The target is an HPt domain-containing protein from Cytophagales: MYQLISPQTIIQYFGDDDEEMLREMIQIIIDTNLHDLKQLKQYYDNEEYAVIKKKCHKAKPSMSYVGAMKTRKLLEEIEGNLENSFDTYQELLRQIDIIEQELKNFLKSI

The starting binder is a nanobody, numbered sequentially along its chain: QVQLVESGGGLVQAEGSLRLSCLVSGDSFDDPIFGWYRQAPGKQREFVARIFSDFLTNYADSVRGRFTISKDNSKKTLYLQMGSLQPEDTAVYYCRLQDLDDYWGQGTQVTVSS

A model of the two together, with the target as the first chain:
């Protein structure tokens, strides 16, 4: 059902909240962290690696909250080798698209 | 392993302000979510505010616009700035840390007089 996220982990972090709060939390992650990560190509083109590092660093906790540990590891790889990370970033983009869809499916199932 | 100690509660008049603090000791800060909850007499504990991913926040509708959650990692302290306080805000306020384990403080009393 889910390749990258873990519903069990999401429930562990957010399961005490009512459904509206859980939806808001997931939507915040989608609208901020995932959105920001989709917009990094311009910073690679301009060699603005400090911006890339900051955006990846800020997204790592949210990957843990949704159980996307493979994706969290990609963020760590990018942070650890910024100038040579564009191929890794392309894989990150593919995973982010999957995560967003899986989060939307999770929200429908609750 | 992790301990949370709240402080800053007290008696305040309606429309007043208070800042609550939560000192975190013995921590694991790998991806924690920090929150404030409250329990009024005879009611169940309810969510007030949370901060996650270091900068993302969300608030219960009853406090949105009046309360602000923040943290200072260098002081290992979580804050709740409470403004425009009303008697309905009277409760014991609890600090919470989640990092796959679940930790609660002992609480601090806030009493808002009319």
């Amino acid at each position: 059902m889910y390749q990258l996220i873990s519903p069990q982990t999401i429930i562990q972090y957010f399961g005490d909240d009512d459904e509206e709060m859980l939806r808001e939390m997931i939507q915040i992650i989608i609208d901020t962290n995932l959105h920001d990560l989709k917009q990094l190509k311009q910073y690679y083109d301009n060699e603005e690696y400090a911006v890339i590092k900051k955006k990846c660093h800020k997204a790592k906790p949210s990957m843990s909250y949704v159980g996307a540990m493979k994706t969290r590891k990609l963020l760590e790889e990018i942070e650890g080798n910024l100038e040579n990370s564009f191929d890794t970033y392309q894989e990150l983009l593919r995973q982010i698209d999957i995560i967003e869809q899986e989060l939307k499916n999770f929200l429908k199932s609750i | 392993q992790v301990q949370l100690v709240e402080s800053g509660g007290g008696l305040v008049q309606a429309e007043g302000s208070l800042r609550l603090s939560c000192l975190v000791s013995g921590d694991s800060f790998d991806d924690p979510i920090f929150g404030w909850y409250r329990q009024a007499p005879g009611k169940q504990r309810e969510f007030v505010a949370r901060i996650f991913s270091d900068f993302l926040t969300n608030y219960a509708d009853s406090v949105r616009g009046r309360f602000t959650i923040s943290k200072d990692n260098s002081k290992k302290t979580l804050y709740l700035q409470m403004g425009s306080l009303q008697p309905e805000d009277t409760a014991v306020y609890y600090c919470r840390l989640q990092d796959l384990d679940d930790y609660w403080g002992q609480g601090t009393q806030v009493t808002v007089s009319s």

The site is mostly helical. Target residues Y13, F14, M21, M25, I28, I29 and Y65 offer aromatic and greasy surface, with charged groups such as D17, E24, K58 and R72 nearby. All structures and outcomes here come from computational prediction of the interface, not from measurement. Each design is compared with the parent sequence, the best one so far.

## Design 1: F52Q/D99G

Binder F52, in CDR2, lies against target M25, I28, I29 and Y65, while D99, in CDR3, only grazes target Y13. The predicted verdict on F52Q/D99G is that it destabilizes binding. The nanobody can no longer be placed reliably. Putting a polar amide on a hydrophobic patch is a plausible cause, but the glycine may contribute too.

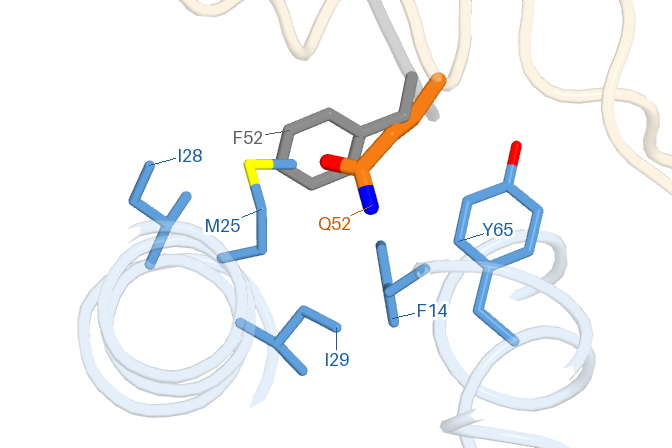
F52Q beside target M25, I28, I29 and Y65, with the old side chain gray, the new one orange and target residues blue. Throughout, dashed lines are the polar contacts of just the one model drawn; some don't hold up in repeat predictions, and the text doesn't count them.

## Design 2: F55G

Binder F55, in CDR2, rests on target K58. In the F55G variant, predicted recognition of the target is poorer than in the parent sequence. No dependable pose emerges. Glycine removes the ring and makes the loop more flexible, and either could matter.

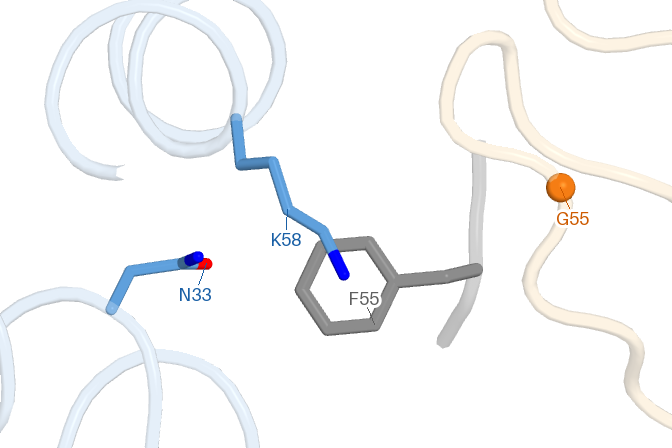
F55G near target N33 and K58.

## Design 3: I33D

Binder I33, in CDR1, nestles among target Y13, F14 and Y65. Here I33D lowers predicted binding. The pose becomes uncertain, probably because burying a carboxylate among aromatic rings costs it its water without supplying a countercharge.

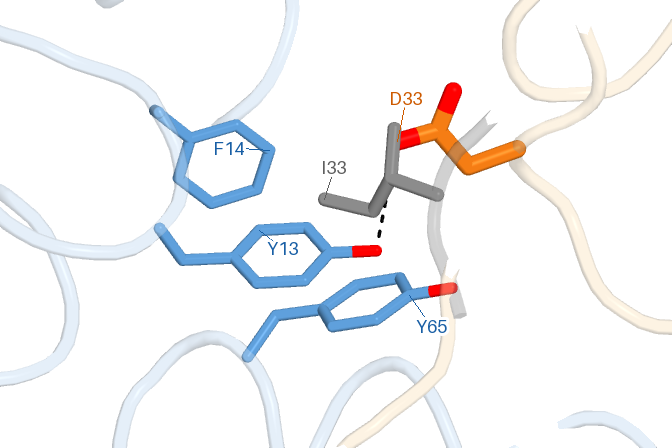
I33D with target Y13, F14 and Y65.

## Design 4: P32L/N58K

Binder P32, in CDR1, hydrogen-bonds through its backbone to target Y65, and N58, in CDR2, touches target M25. If we introduce P32L/N58K, we see much tighter predicted binding, and this becomes the parent sequence.

The pose shifts. Binder L32 meets target P61, and binder K58 forms a salt bridge with target D17. The backbone bond to target Y65 passes to binder I33, while binder D31 leaves target P61, S64 and R72. A new hydrophobic contact and a new charge pair could both help, and this design cannot separate them.

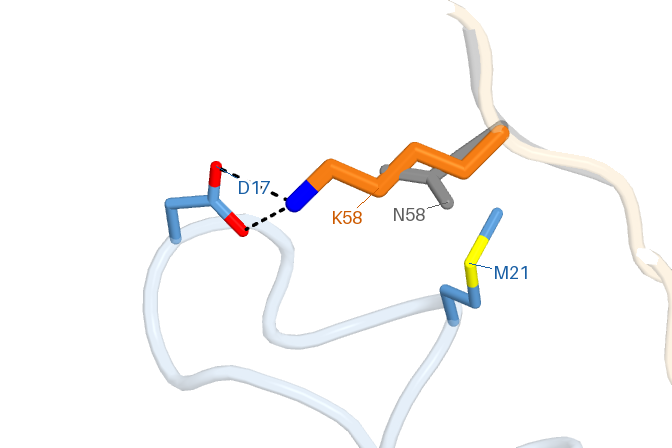
N58K near target D17 and M21, with the old binder laid onto the new pose.

## Design 5: S28E/Q98E

Binder S28, in CDR1, hydrogen-bonds to target H57. Binder Q98, in CDR3, touches target Y13 and bonds through its backbone to target Y65. Relative to the parent sequence, S28E/Q98E seems to strongly disfavor complex formation in the model. No pose is trustworthy. Both changes add negative charge to already acidic loops, which may be costly, though neither can be blamed alone.

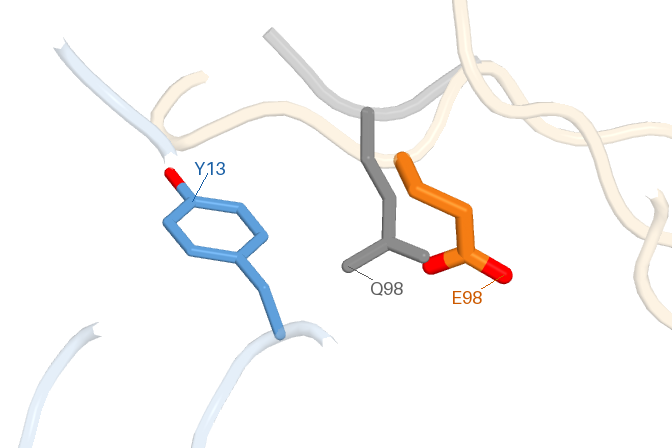
Q98E near target Y13, with the variant laid onto the earlier design's pose.

## Design 6: S53M

Binder S53, in CDR2, now sits against target I28. S53M is predicted to stabilize binding and is carried forward. Methionine keeps that contact, and neighboring binder F52 gains one with target F14. A longer, nonpolar side chain probably suits the isoleucine better than a small hydroxyl does.

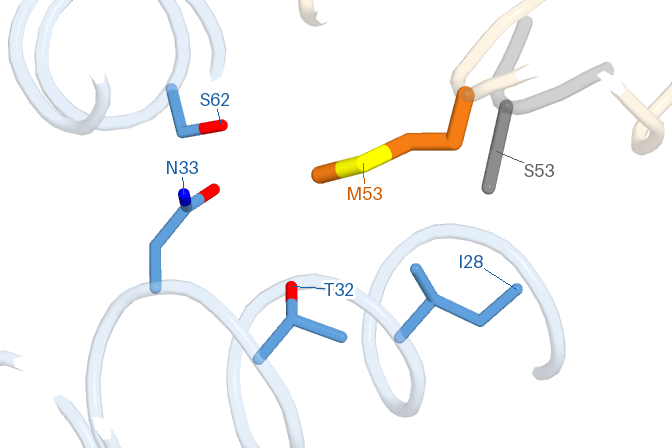
S53M among target I28, T32, N33 and S62.

## Design 7: L56K

Binder L56, in CDR2, lies across target E24 and M25. With L56K, predicted recognition falls below that of the parent sequence.

The lysine keeps both contacts, reaches target M21 and forms a salt bridge with target E24. However, binder F52 loses target I29 and Y65, and binder D30 loses its salt bridge to target K58. The new charge pair apparently does not repay the rearrangement around it.

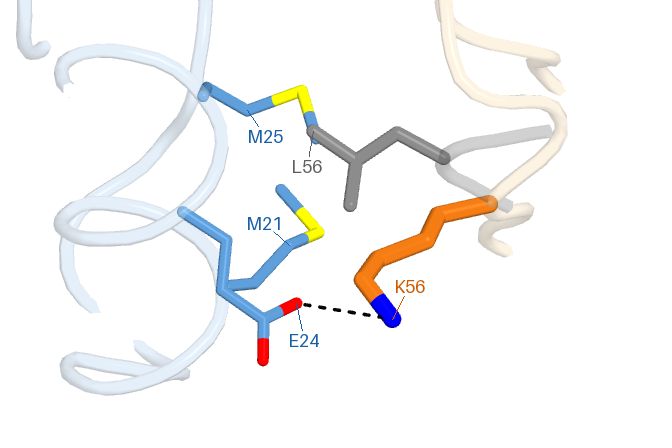
L56K beside target M21, E24 and M25.

## Design 8: I33N/R50Y

Binder I33 contacts target Y13, F14 and Y65, with its backbone bond to Y65. Binder R50, in CDR2, only brushes target Y13, F14, M21 and M25. Here I33N/R50Y sharply lowers predicted binding. The model finds no convincing arrangement. A polar residue among the rings echoes I33D, but the tyrosine's share is unknown.

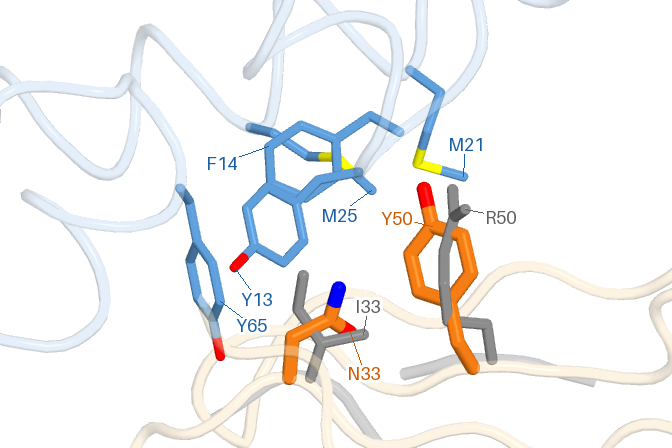
I33N/R50Y with target Y13, F14, M21, M25 and Y65.

## Design 9: D31Y

Binder D31, in CDR1, hydrogen-bonds to target N33 and lies against target K58, forming a salt bridge. If we introduce D31Y, we can expect far looser binding.

The tyrosine touches target N33 and K58, hydrogen-bonds to target T32 and makes a backbone bond to target Y65. It cannot form the salt bridge, however, which suggests that charge matters more here than added contacts.

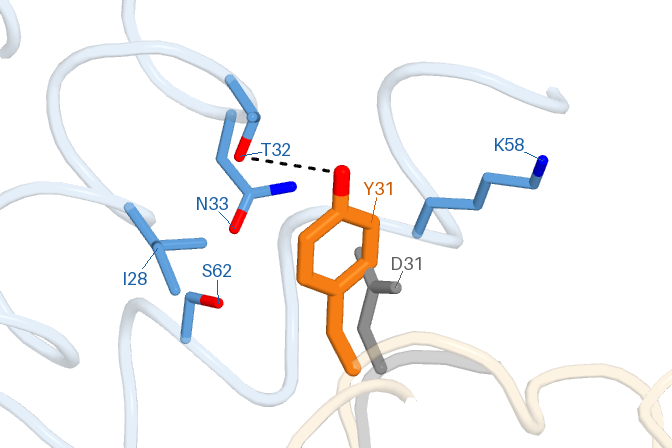
D31Y among target I28, T32, N33, K58 and S62.

## Design 10: D27L

Binder D27, in CDR1, makes only slight contact with target H57. In the model, D27L seems to disfavor complex formation. The leucine finds no lasting partner, and binder D31 loses its hydrogen bond to target N33 and its packing against target K58. The effect may be indirect, through the shape of the loop.

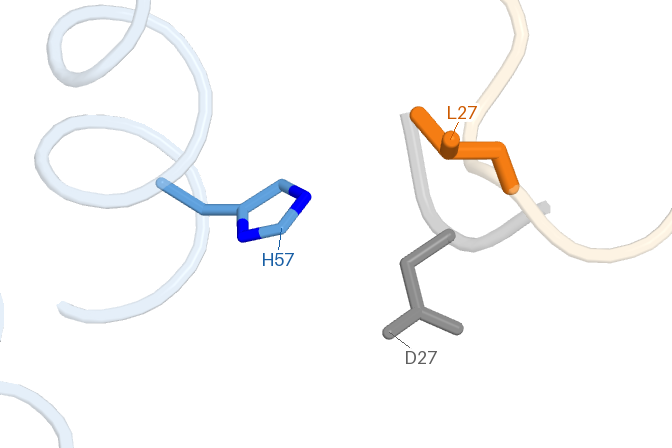
D27L near target H57.

## Design 11: I33L/F55E

Binder I33 occupies the aromatic cluster of target Y13, F14 and Y65, and binder F55 now leans on target I28. The computed verdict on I33L/F55E is destabilizing for binding.

Both new residues keep those contacts, and binder R50 gains a salt bridge to target D17. Yet binder D30 and D31 both lose theirs to target K58. That loss may explain the result, but it cannot be traced to one change.

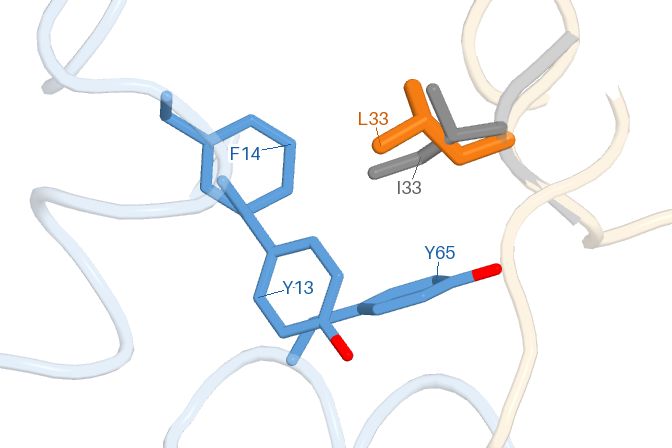
I33L with target Y13, F14 and Y65.

## Design 12: L56F

Binder L56 still covers target E24 and M25. In the L56F variant, predicted recognition improves, making it the new parent sequence. The ring keeps both contacts and extends to target M21 and I28, with no losses elsewhere. Set beside L56K, this suggests that broad nonpolar coverage serves this position better than pairing with target E24.

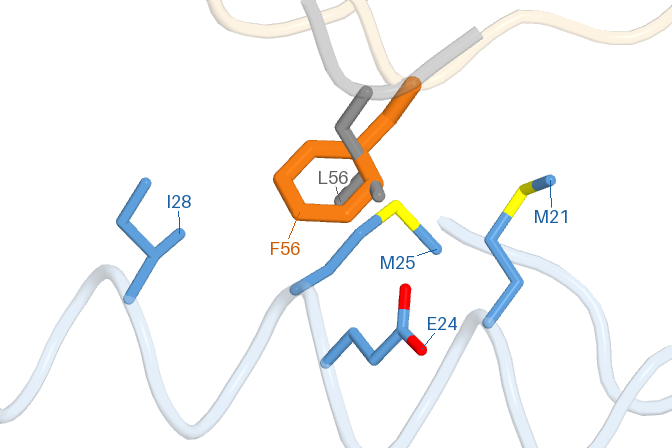
L56F against target M21, E24, M25 and I28.

## Design 13: D31E/F55D

Binder D31 engages target N33 and K58, and binder F55 touches target I28. Here D31E/F55D greatly lowers predicted binding.

Glutamate still touches target K58 but makes neither the salt bridge nor the bond to target N33, and binder D55 has no steady contact. Binder F52 also loses target I29 and Y65, and binder M53 loses target I28. An overlong acid at 31, the missing ring at 55, or both could be responsible.

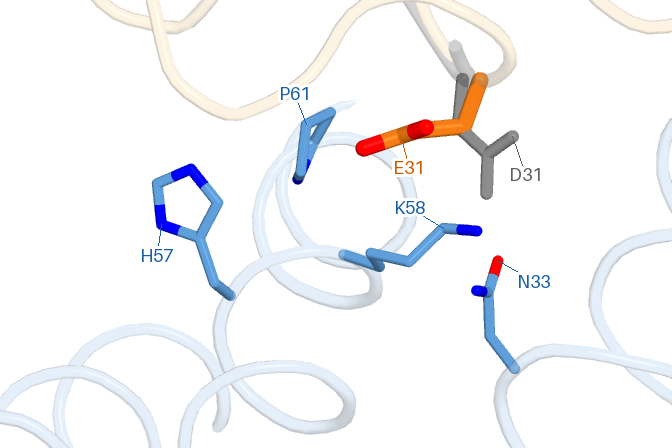
D31E near target N33, H57, K58 and P61.

## Design 14: L32P

Binder L32 rests against target P61. If we introduce L32P, restoring the starting residue, predicted binding becomes much looser. No reliable pose remains. This isolates position 32 and shows that the present design depends on the leucine, perhaps for its contact, or because proline restricts the backbone in a way the shifted pose cannot accommodate.

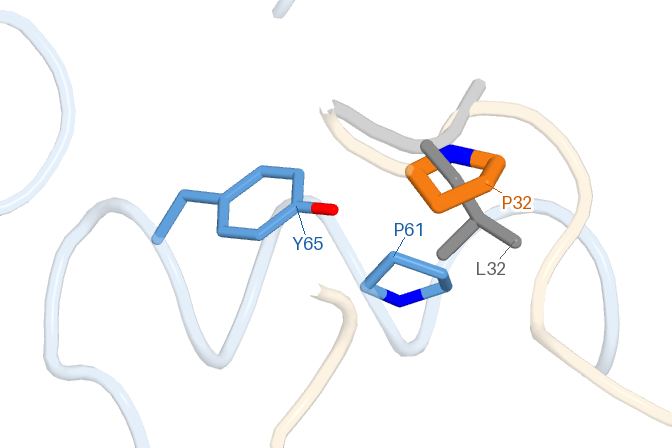
L32P near target P61 and Y65, with the variant laid onto the earlier design's pose.

## Design 15: D31S/I33V

Binder D31 holds target N33 and K58, while binder I33 sits among target Y13, F14 and Y65. Relative to the parent sequence, D31S/I33V is predicted to strongly disfavor complex formation.

Serine merely skims target P61. Valine keeps target Y13 and Y65 but loses F14 and the backbone bond. Binder D30 also loses its salt bridge, and binder F52 slips off target I29 and Y65. Shortening both side chains probably weakens polar and hydrophobic anchoring together.

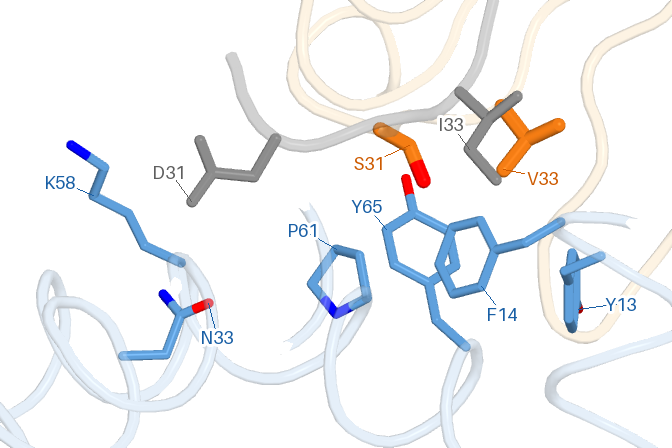
D31S/I33V with target Y13, F14, N33, K58, P61 and Y65.

## Design 16: I33F

Binder I33 again starts in contact with target Y13, F14 and Y65. I33F is predicted to destabilize binding. Phenylalanine keeps all three partners and the backbone bond to target Y65, so the contacts do not explain the drop. Isoleucine's shape may simply fit better.

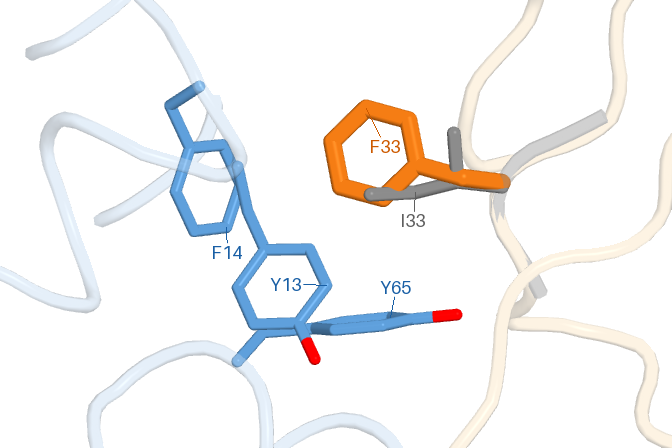
I33F with target Y13, F14 and Y65.

## What this target wants

The best design is that of Design 12, carrying P32L/S53M/L56F/N58K, with predicted binding far better than at the start and a confidently modelled interface: QVQLVESGGGLVQAEGSLRLSCLVSGDSFDDLIFGWYRQAPGKQREFVARIFMDFFTKYADSVRGRFTISKDNSKKTLYLQMGSLQPEDTAVYYCRLQDLDDYWGQGTQVTVSS

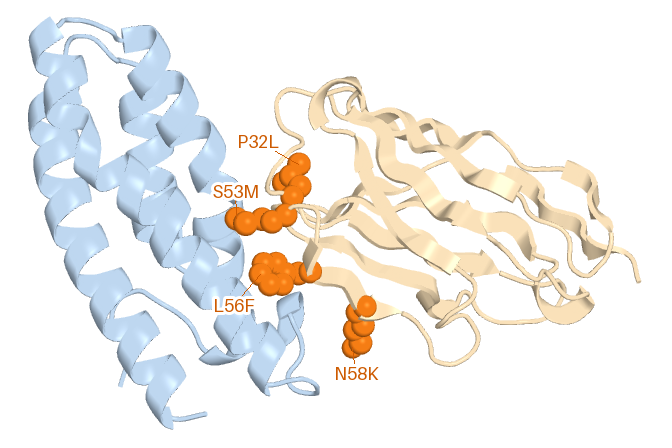
The final complex, target pale blue and binder pale orange, with side chains that differ from the start as orange spheres.

The predictions favor a hydrophobic center. In CDR1, that means leucine at 32 against target P61 and isoleucine at 33 among target Y13, F14 and Y65. In CDR2, binder F52, M53, F55 and F56 together cover target F14, M21, M25, I28, I29 and Y65. Single changes support the larger nonpolar residues at 53 and 56, while the case for F52 rests on its contacts and one paired change.

Around that center, the predictions favor matched charges. Binder D30 and D31 pair with target K58, and no design that replaces D31 fares well. Binder K58 pairs with target D17, and binder D99 with target R72, though neither is tested alone. CDR3 adds backbone bonds from binder Q98 and D99 to target Y65 and Y13, and binder L100 touches target M69 and R72.

The predictions argue against polar or charged residues in the hydrophobic center, phenylalanine at 33, glycine at 55, leucine at 27 and a return to proline at 32. They also warn against gaining a new contact at the expense of the salt bridges to target K58 or the packing of binder F52.